Biochemist: Which surface of the target, a DUF86 domain-containing protein, does this antibody Fv cover?

Target: MKREFKDYVADIVDAIEKIEEFIQNRDFQDFKKDYKTVFAVIRALEIIGEAVKRIPDAIKTEYRQIPWRKIAGMRDKLIHDYSGVDIKVVWRTVKEDIPSIKPLFKEMLEKIKVE

Starting Fv: VH: QVQLVQSGAEVKKPGASVKVSCKASGYIFLQHNINWMRQAPGQGLEWMGWIATRLVFPKYADKFQGRVTFTLDTSISTAYMELSRLRSDDTAVYYCARKTQVELVIAYWGQGTLVTVSS VL: DVVMTQSPLSLPVTLGQPASISCRSSQSLVDKDGINQLHWYLQKPGQSPQLLIYKASNRFSGVPDRFSGSGSGTDFTLKISRVEAEDVGVYYCMQDLDGTITFGQGTKLEIK

Computed backbone of the complex, before any changes:
């Protein structure tokens, strides 16, 4: 149990860092034309959502500042719009939402790695 | 067209709380964060924080941490800022604001809400 | 915290003459993509602030071309080539690097 959720937290951090790498040195016009990168970003967002769902509720209670339920559902809004994936929503998600949660998971990962 | 319409002016006594509303229209509310600023009379602008509308996740400026709370009512596309334990130096015009979609720069501002704190 | 320092704080100008406002930050405003996260606002009397220049040098939609921005890193300048009566108000520089926001103190532009 303790080791399993640590792996999910590490997966979240890894996915966040990959998103940052994927979008580095790109403006929106570059991003929307690069559908391989768009797909990779969407996949990384899915990985984050799935990993969050696998973290036990008892652990989530210790980290209440993290919006667990909203992060778990973050991917669903990208897929369920009327026209499929809204690239502008993906762009805002990776430029604003992902940076806002990165420090929370980085701090969490550091605490559970205590040597 | 993007509009942010704020609640009306308020007069409060020291020690009370105030809750300012910001109703959004002309765009999809959950796609954009709401920033909060204030401006004391004759003074400059001061950032109070923002709330991620999709995540319902606030970030507060250090100065206001512990006194300010940002909340949302997504069913009516409205953001709220509540400031507690008011002091006379909290007298200010309070603004909500939103960033542009692609450039991500604050460009859309509410009309402002004057909060006066007097003993 | 990033400190934003404007000069001058008061700027009386004759109509039709140029004006220049300086903004300095306590640390570089260049983000990880090489973009200066520095913006300029005008607050006219009795109004909410309005965006003039974003990301150091880009004129926002509807802003007259007599307004221009320049600079990089820690030193930025807003220029008005020919001041008009409607330009009266308080000018603010603002940084939004790393998800926090700081404004300069403001520069009050007045017609002499």
């Amino acid at each position: 149990m303790k080791r399993e959720f640590k792996d999910y937290v590490a997966d979240i951090v890894d996915a966040i860092e990959k998103i940052e790498e994927f979008i580095q040195n790109r403006d929106f016009q570059d991003f929307k034309k690069d559908y391989k990168t768009v797909f990779a970003v969407i996949r990384a967002l899915e990985i984050i959502g799935e990993a969050v769902k696998r973290i036990p509720d008892a652990i989530k209670t210790e980290y209440r500042q993290i919006p667990w339920r909203k992060i778990a559902g973050m991917r669903d809004k990208l897929i369920h719009d009327y026209s499929g994936v809204d690239i502008k929503v993906v762009w805002r998600t990776v430029k604003e939402d992902i940076p806002s949660i990165k420090p929370l998971f980085k701090e969490m990962l550091e605490k559970i790695k205590v040597e | 067209q993007v509009q942010l319409v704020q609640s009306g002016a308020e007069v409060k006594k020291p020690g009370a709380s105030v809750k300012v509303s910001c109703k959004a229209s002309g765009y999809i509310f959950l796609q954009h964060n709401i920033n909060w600023m204030r401006q004391a009379p004759g003074q400059g602008l001061e950032w109070m924080g923002w709330i991620a509308t999709r995540l319902v996740f606030p970030k507060y400026a250090d100065k206001f941490q512990g006194r300010v709370t940002f909340t949302l009512d997504t069913s009516i596309s409205t953001a709220y800022m509540e400031l507690s334990r008011l002091r006379s130096d909290d007298t200010a015009v309070y603004y909500c604001a939103r960033k542009t979609q692609v450039e991500l720069v604050i460009a859309y501002w509410g009309q402002g809400t004057l909060v006066t704190v007097s003993s | 915290d990033v400190v934003m320092t404007q000069s001058p704080l008061s700027l009386p100008v004759t109509l039709g003459q140029p004006a220049s406002i300086s903004c300095r930050s306590s640390q570089s405003l260049v983000d990880k993509d090489g973009i200066n996260q520095l913006h300029w606002y005008l607050q006219k009397p009795g109004q909410s602030p309005q965006l003039l220049i974003y990301k150091a040098s880009n004129r926002f939609s509807g802003v007259p071309d007599r307004f221009s921005g320049s600079g990089s890193g820690t030193d930025f300048t807003l220029k008005i080539s020919r001041v008009e009566a409607e330009d009266v108000g308080v000018y603010y520089c603002m940084q939004d690097l790393d998800g926090t926001i700081t404004f300069g103190q403001g520069t009050k532009l007045e017609i002499k």

Structural biologist: A mostly helical face, where charged K88, R92, K95, E96 and D97 lie among nonpolar residues such as F28, P67 and V89. Binder residues carry HC or LC for heavy or light chain, unprefixed residues are the target's, and numbering is sequential along each chain. Structures and binding effects alike are computed, with no experimental test.

Biochemist: Would HC A52R bind more weakly or more strongly than the starting design?

Structural biologist: Far more weakly, the prediction says. HC A52, in CDR-H2, only grazes D97. The arginine variant has no reliable pose, so its contacts can't explain the loss in this background. The start remains the running best.

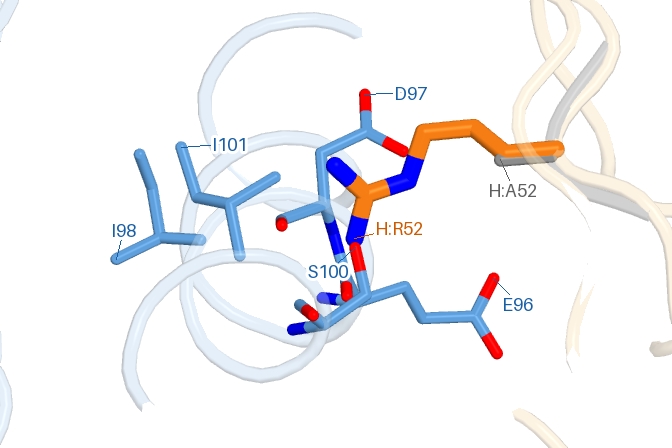
HC A52R overlaid on the earlier pose near E96, D97 and S100, with the old side chain gray, the new one orange and target residues blue. Throughout, dashed lines are the polar contacts of just the one model drawn; the text follows the consensus of the predictions, so the two can differ.

Biochemist: Does HC L55E gain or lose affinity?

Structural biologist: It loses much of the predicted affinity and is dropped. HC L55, in CDR-H2, rests against K70 and D97. The variant can't be placed confidently, but glutamate plausibly spoils that packing by bringing negative charge beside D97.

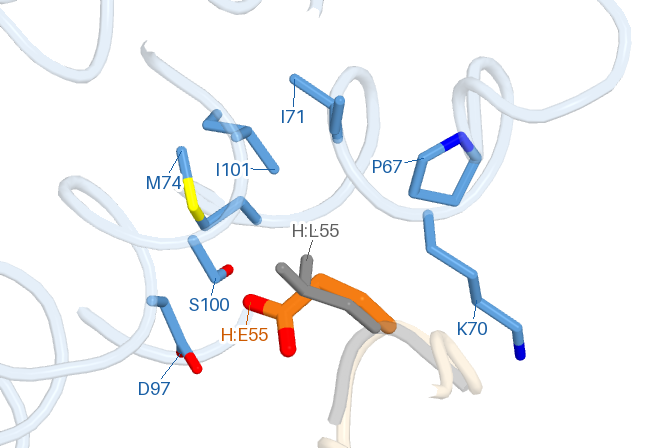
HC L55E overlaid on the earlier pose near K70, I71 and D97.

Biochemist: Does HC R54D give better affinity than the running best?

Structural biologist: No, far poorer predicted affinity, so arginine stays. In CDR-H2, it lies against K77 and hydrogen bonds to T93 and the M74 backbone. No dependable pose emerges with aspartate, which is probably too short for those contacts and may be repelled by D97.

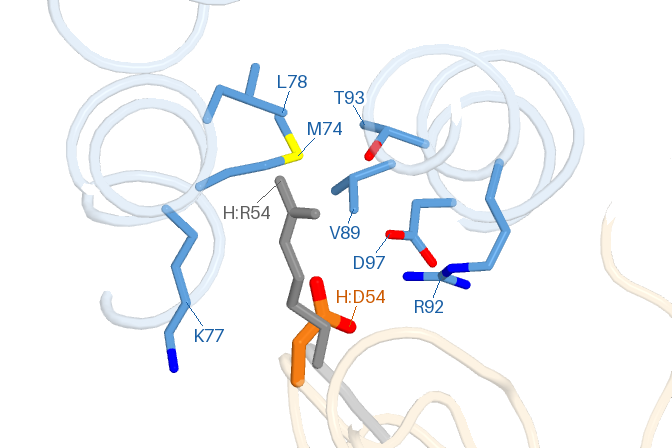
HC R54D overlaid on the earlier pose near M74, K77, T93 and D97.

Biochemist: Does HC Q101D weaken or strengthen binding?

Structural biologist: It greatly strengthens predicted binding and becomes the running best. Glutamine at this CDR-H3 position merely leans on K88, whereas aspartate forms a salt bridge with it and a backbone hydrogen bond to R92. Neighboring HC V102 also gains packing against K88 and W91. Matching the basic patch seems to seat the loop better.

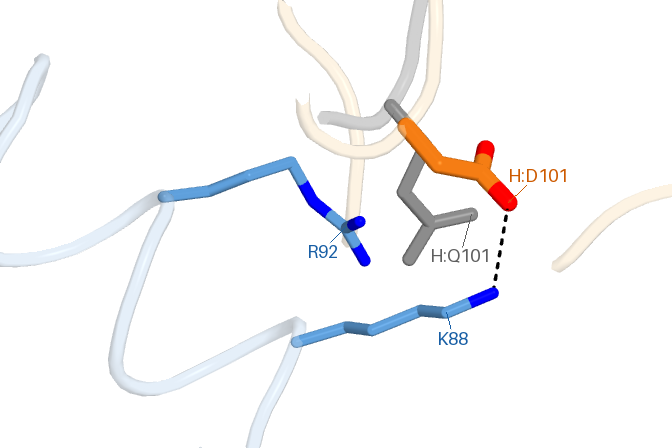
HC Q101D with target K88 and R92.

Biochemist: Would adding HC H32D make binding weaker or stronger?

Structural biologist: Weaker, by prediction, so histidine stays. HC H32, in CDR-H1, lies against R92, which aspartate hardly reaches, and HC V102 loses its packing with W91. An opposite charge apparently can't replace the ring's close fit.

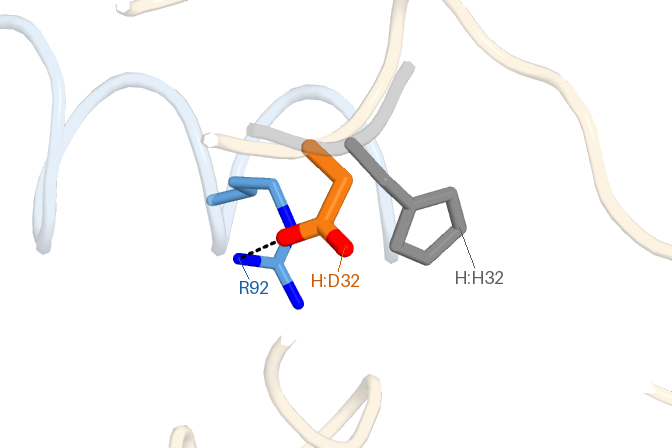
HC H32D with target R92.

Biochemist: Does HC N33R/D101W gain or lose affinity?

Structural biologist: It is predicted to lose heavily, and neither substitution is kept. HC N33, in CDR-H1, only brushes E96 and D97, while HC D101 holds K88 and R92. Removing the K88 salt bridge could hurt, but with paired changes and no trustworthy pose, I can't apportion the loss.

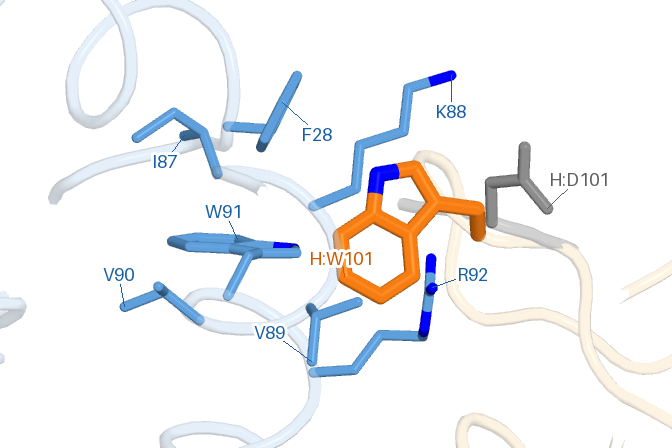
HC D101W overlaid on the earlier pose near K88, W91 and R92.

Biochemist: Does HC F57I improve affinity?

Structural biologist: No, predicted affinity is about equal, and the running best keeps phenylalanine. That CDR-H2 ring touches P67, S100 and L104. Isoleucine retains P67 and S100, though HC W50 loses its own contact with S100. A smaller hydrophobic side chain seems adequate here.

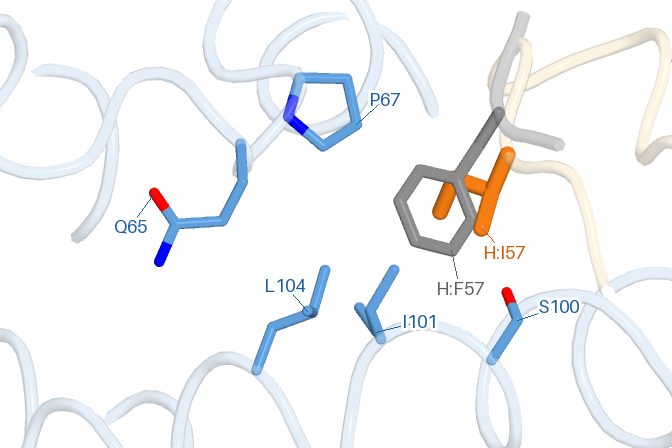
HC F57I with target P67, S100 and L104.

Biochemist: Does HC N33I/LC D33E weaken or strengthen binding?

Structural biologist: It sharply weakens predicted binding, so both are set aside. LC D33, in CDR-L1, bonds to the N25 backbone and forms a salt bridge with K95. A longer acid might upset that geometry, or isoleucine might suit the acidic surroundings of HC N33 poorly. The pose is too uncertain to say.

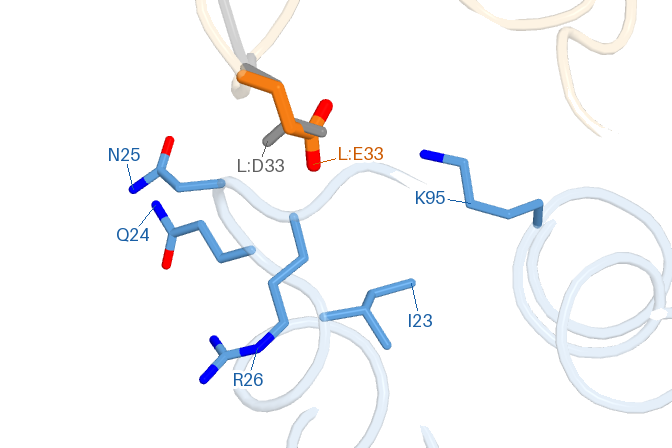
LC D33E with target Q24, N25 and K95.

Biochemist: Would HC R54E/LC K32W bind more weakly or more strongly?

Structural biologist: Much more weakly, by prediction, and the running best stands. There, HC R54 forms a salt bridge with D97 despite lying near positive R92, while LC K32, in CDR-L1, scarcely meets N25. The variant lacks a reliable pose. Repulsion from D97 would fit both acids tried at HC position 54, though the tryptophan may contribute.

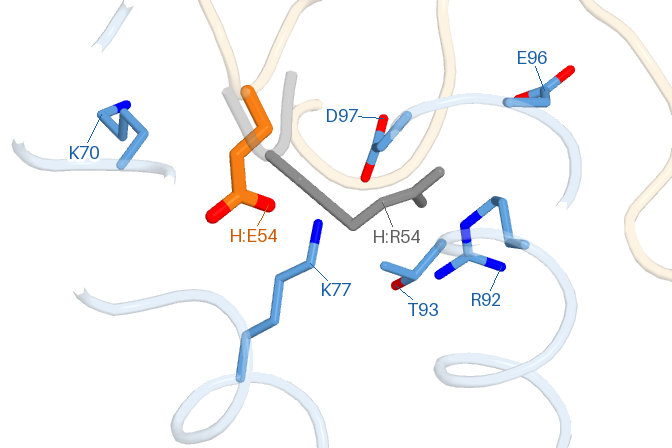
HC R54E with target K77, R92 and D97.

Biochemist: Is affinity gained or lost with HC V102W/L104P?

Structural biologist: A large loss is predicted, so neither carries forward. In CDR-H3, HC V102 nestles against F28, K88 and W91, and HC L104 against R92, K95 and E96. Tryptophan may crowd its site and proline may distort the loop, but no convincing pose is available to tell.

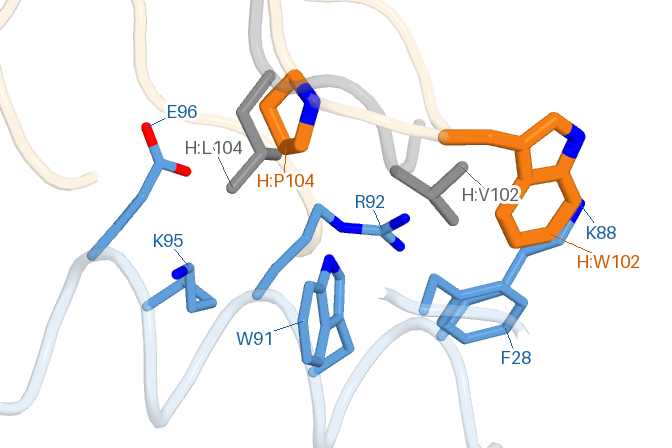
HC V102W/L104P overlaid on the earlier pose near F28, W91, R92 and K95.

Biochemist: Does HC A52R give better affinity on the running best, which now carries HC Q101D?

Structural biologist: Yes, better predicted affinity, and it is kept. Where alanine only grazed D97, arginine lies along E96 and S100 and forms a salt bridge with E96. HC N33 gains hydrogen bonds to E96 and D97, and HC R54 trades its proximity to R92 for packing with K77, although HC V56 loses K70. Only HC Q101D distinguishes this from the first step, so perhaps a better anchored CDR-H3 lets the arginine settle.

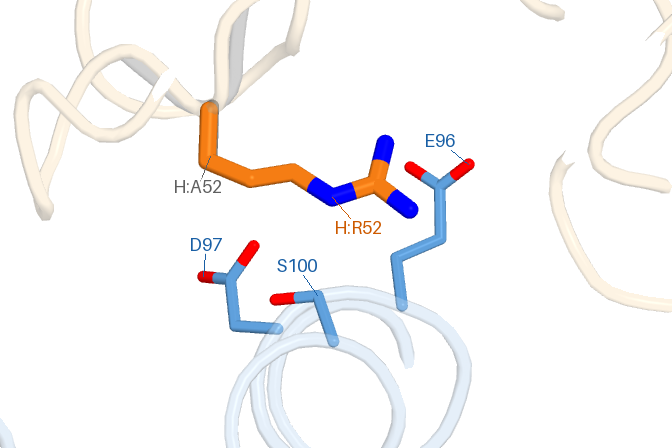
HC A52R with target E96, D97 and S100.

Biochemist: Does HC L55I weaken or strengthen binding?

Structural biologist: It greatly weakens modeled binding, so leucine stays. Leucine now touches K70, I71 and D97, but isoleucine keeps only K70, and HC N33 loses its bond to D97. Being hydrophobic seems insufficient: branching nearer the backbone probably fits this site badly.

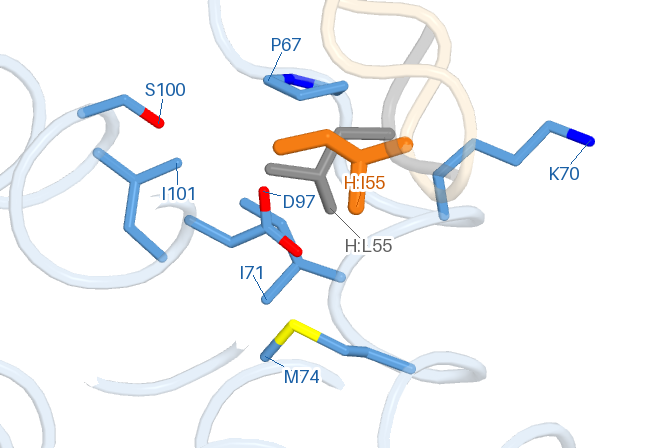
HC L55I with target K70, I71 and D97.

Biochemist: Would HC Q31D/V102I bind more weakly or more strongly?

Structural biologist: More strongly, by prediction, making it the running best. In CDR-H1, HC D31 keeps glutamine's V89 packing and backbone bond to R92, but swaps the other R92 hydrogen bond for one to H80, and sits near acidic D86. HC I102 keeps F28, K88 and the backbone bond to W91, while losing the packing there. HC R52 gains a salt bridge with D97, HC R54 loses its bonds to T93 and D97, and HC D101 loses its K88 bridge. These mixed changes don't clearly explain the gain, and neither substitution can be credited alone.

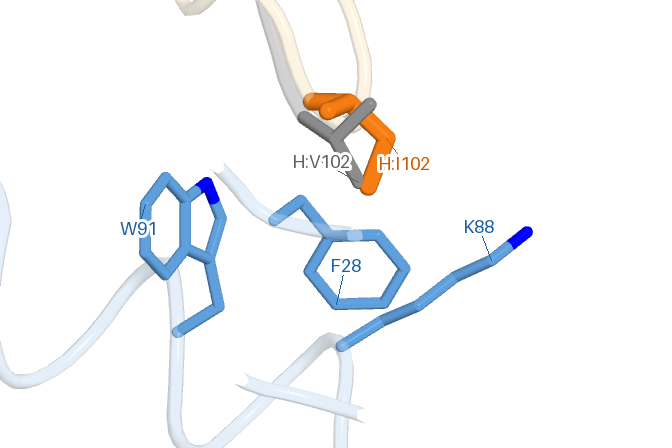
HC V102I with target F28, K88 and W91.

Biochemist: Does HC K99W gain or lose affinity?

Structural biologist: Computed affinity falls steeply, so lysine is retained. HC K99, in CDR-H3, lies against E96 and forms a salt bridge with it. The variant's placement is uncertain, but replacing that charge with a bulky neutral ring is a likely cause.

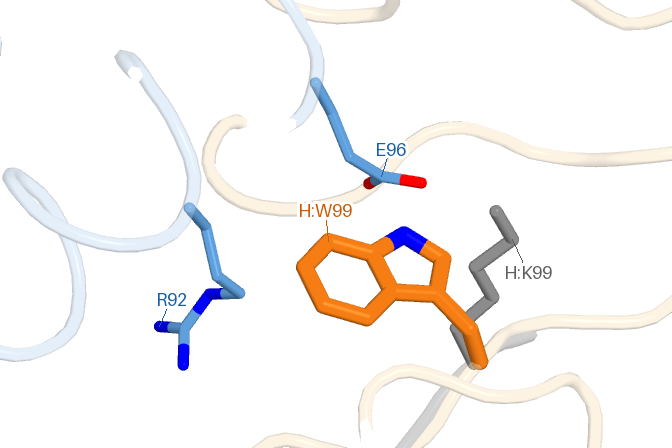
HC K99W overlaid on the earlier pose near R92 and E96.

Biochemist: Does HC W50H/R52N offer better affinity?

Structural biologist: No, far poorer predicted affinity, and it is dropped. In CDR-H2, HC W50 rests on S100, while HC R52 engages E96, D97 and S100. Histidine instead hydrogen bonds to D97, and asparagine to R92, T93 and D97. The pose shifts, bringing HC L30 and HC N33 onto R92 but costing the packing of HC D31 with V89, HC H32 with R92 and HC L55 with K70. The new bonds apparently don't repay the lost packing and salt bridge.

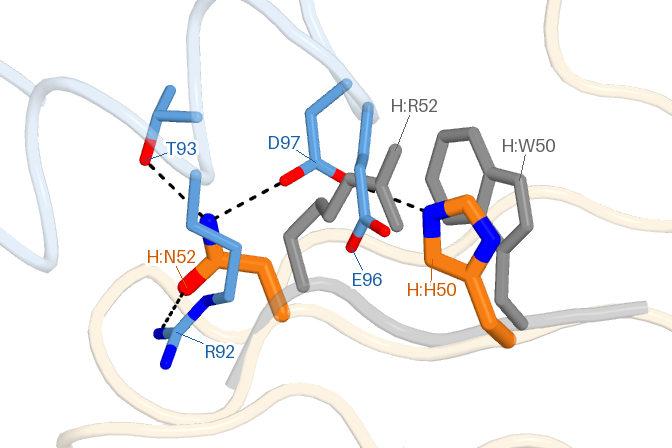
HC W50H/R52N near R92, T93, E96 and D97, with the old binder overlaid on the new pose.

Biochemist: Does HC D31E/R54S weaken or strengthen binding?

Structural biologist: It weakens predicted binding and isn't kept. HC E31 gains a salt bridge with R92, but loses H80 and remains near D86. HC S54 still touches K77, exchanging arginine's bond to that backbone for one to D97. HC R52 also loses its bond to the E96 backbone. Either substitution could be responsible.

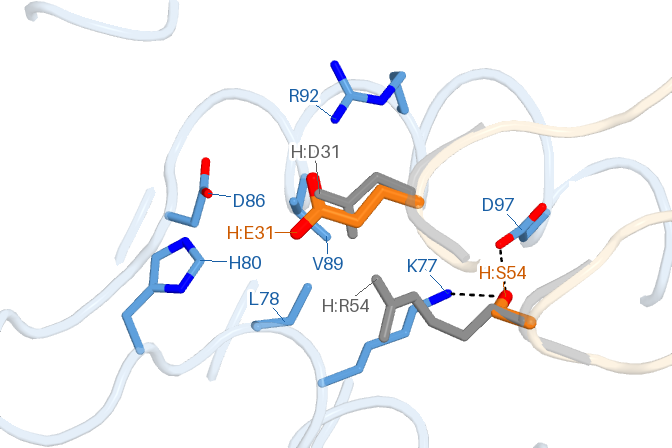
HC D31E/R54S with target K77, H80, D86, R92 and D97.

Biochemist: Would LC D33Y bind more weakly or more strongly?

Structural biologist: Weaker binding is expected, so aspartate stays. Tyrosine rests against Q24 but gives up the N25 backbone bond and the K95 salt bridge, which seem to be worth more.

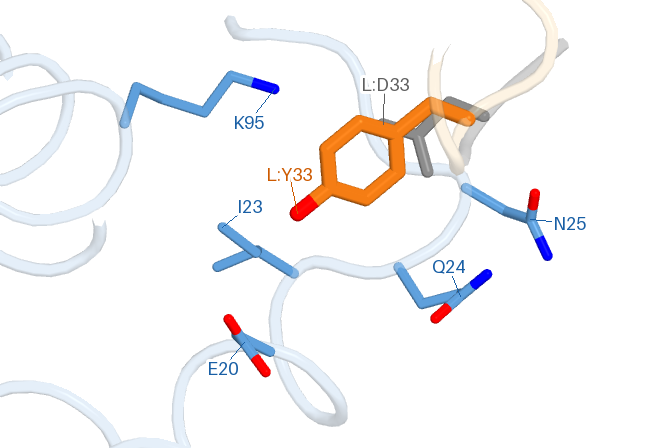
LC D33Y with target Q24, N25 and K95.

Biochemist: Which design ranks best overall?

Structural biologist: HC Q31D/A52R/Q101D/V102I, with the light chain unchanged. It is predicted to bind far better than the start, through a confidently modeled interface.

Its sequence: VH: QVQLVQSGAEVKKPGASVKVSCKASGYIFLDHNINWMRQAPGQGLEWMGWIRTRLVFPKYADKFQGRVTFTLDTSISTAYMELSRLRSDDTAVYYCARKTDIELVIAYWGQGTLVTVSS VL: DVVMTQSPLSLPVTLGQPASISCRSSQSLVDKDGINQLHWYLQKPGQSPQLLIYKASNRFSGVPDRFSGSGSGTDFTLKISRVEAEDVGVYYCMQDLDGTITFGQGTKLEIK

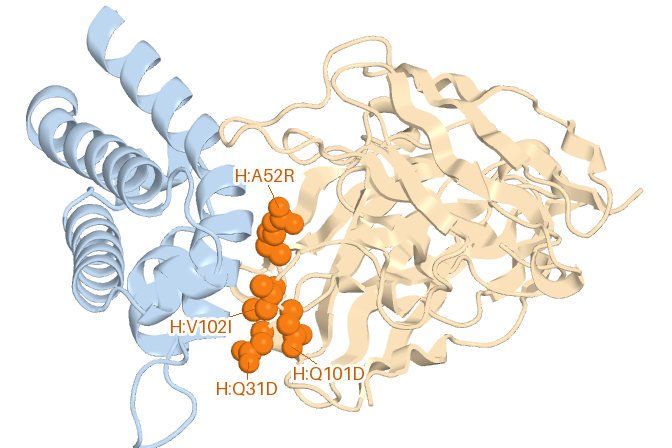
The whole final complex, with the target pale blue, the binder pale orange and side chains that differ from the start as orange spheres.

Biochemist: What does this target want from a binder?

Structural biologist: The predictions favor charges matched to each patch. Acidic E96 and D97 suit positive HC R52 and HC K99, with HC N33 supplying hydrogen bonds, although that arginine helps only once HC D101 is present. Aspartate suits HC position 101, by K88 and R92, and LC position 33, by K95. HC R54 offers a long reach to K77, and HC D31 bonds to H80, with its benefit seen only alongside HC I102.

They also favor closely fitted packing: leucine at HC position 55 against K70 and I71, HC H32 against R92, and phenylalanine or isoleucine at HC position 57 by P67. HC W50 on S100, HC I102 on F28 and HC L104 along R92 and K95 complete the interface, though the evidence there comes from paired substitutions.

They disfavor acids at HC positions 32, 54 and 55, isoleucine in place of HC L55, and aromatic rings replacing the charges of HC K99 or LC D33. Even a new hydrogen bond or salt bridge can be a poor trade when existing contacts are lost.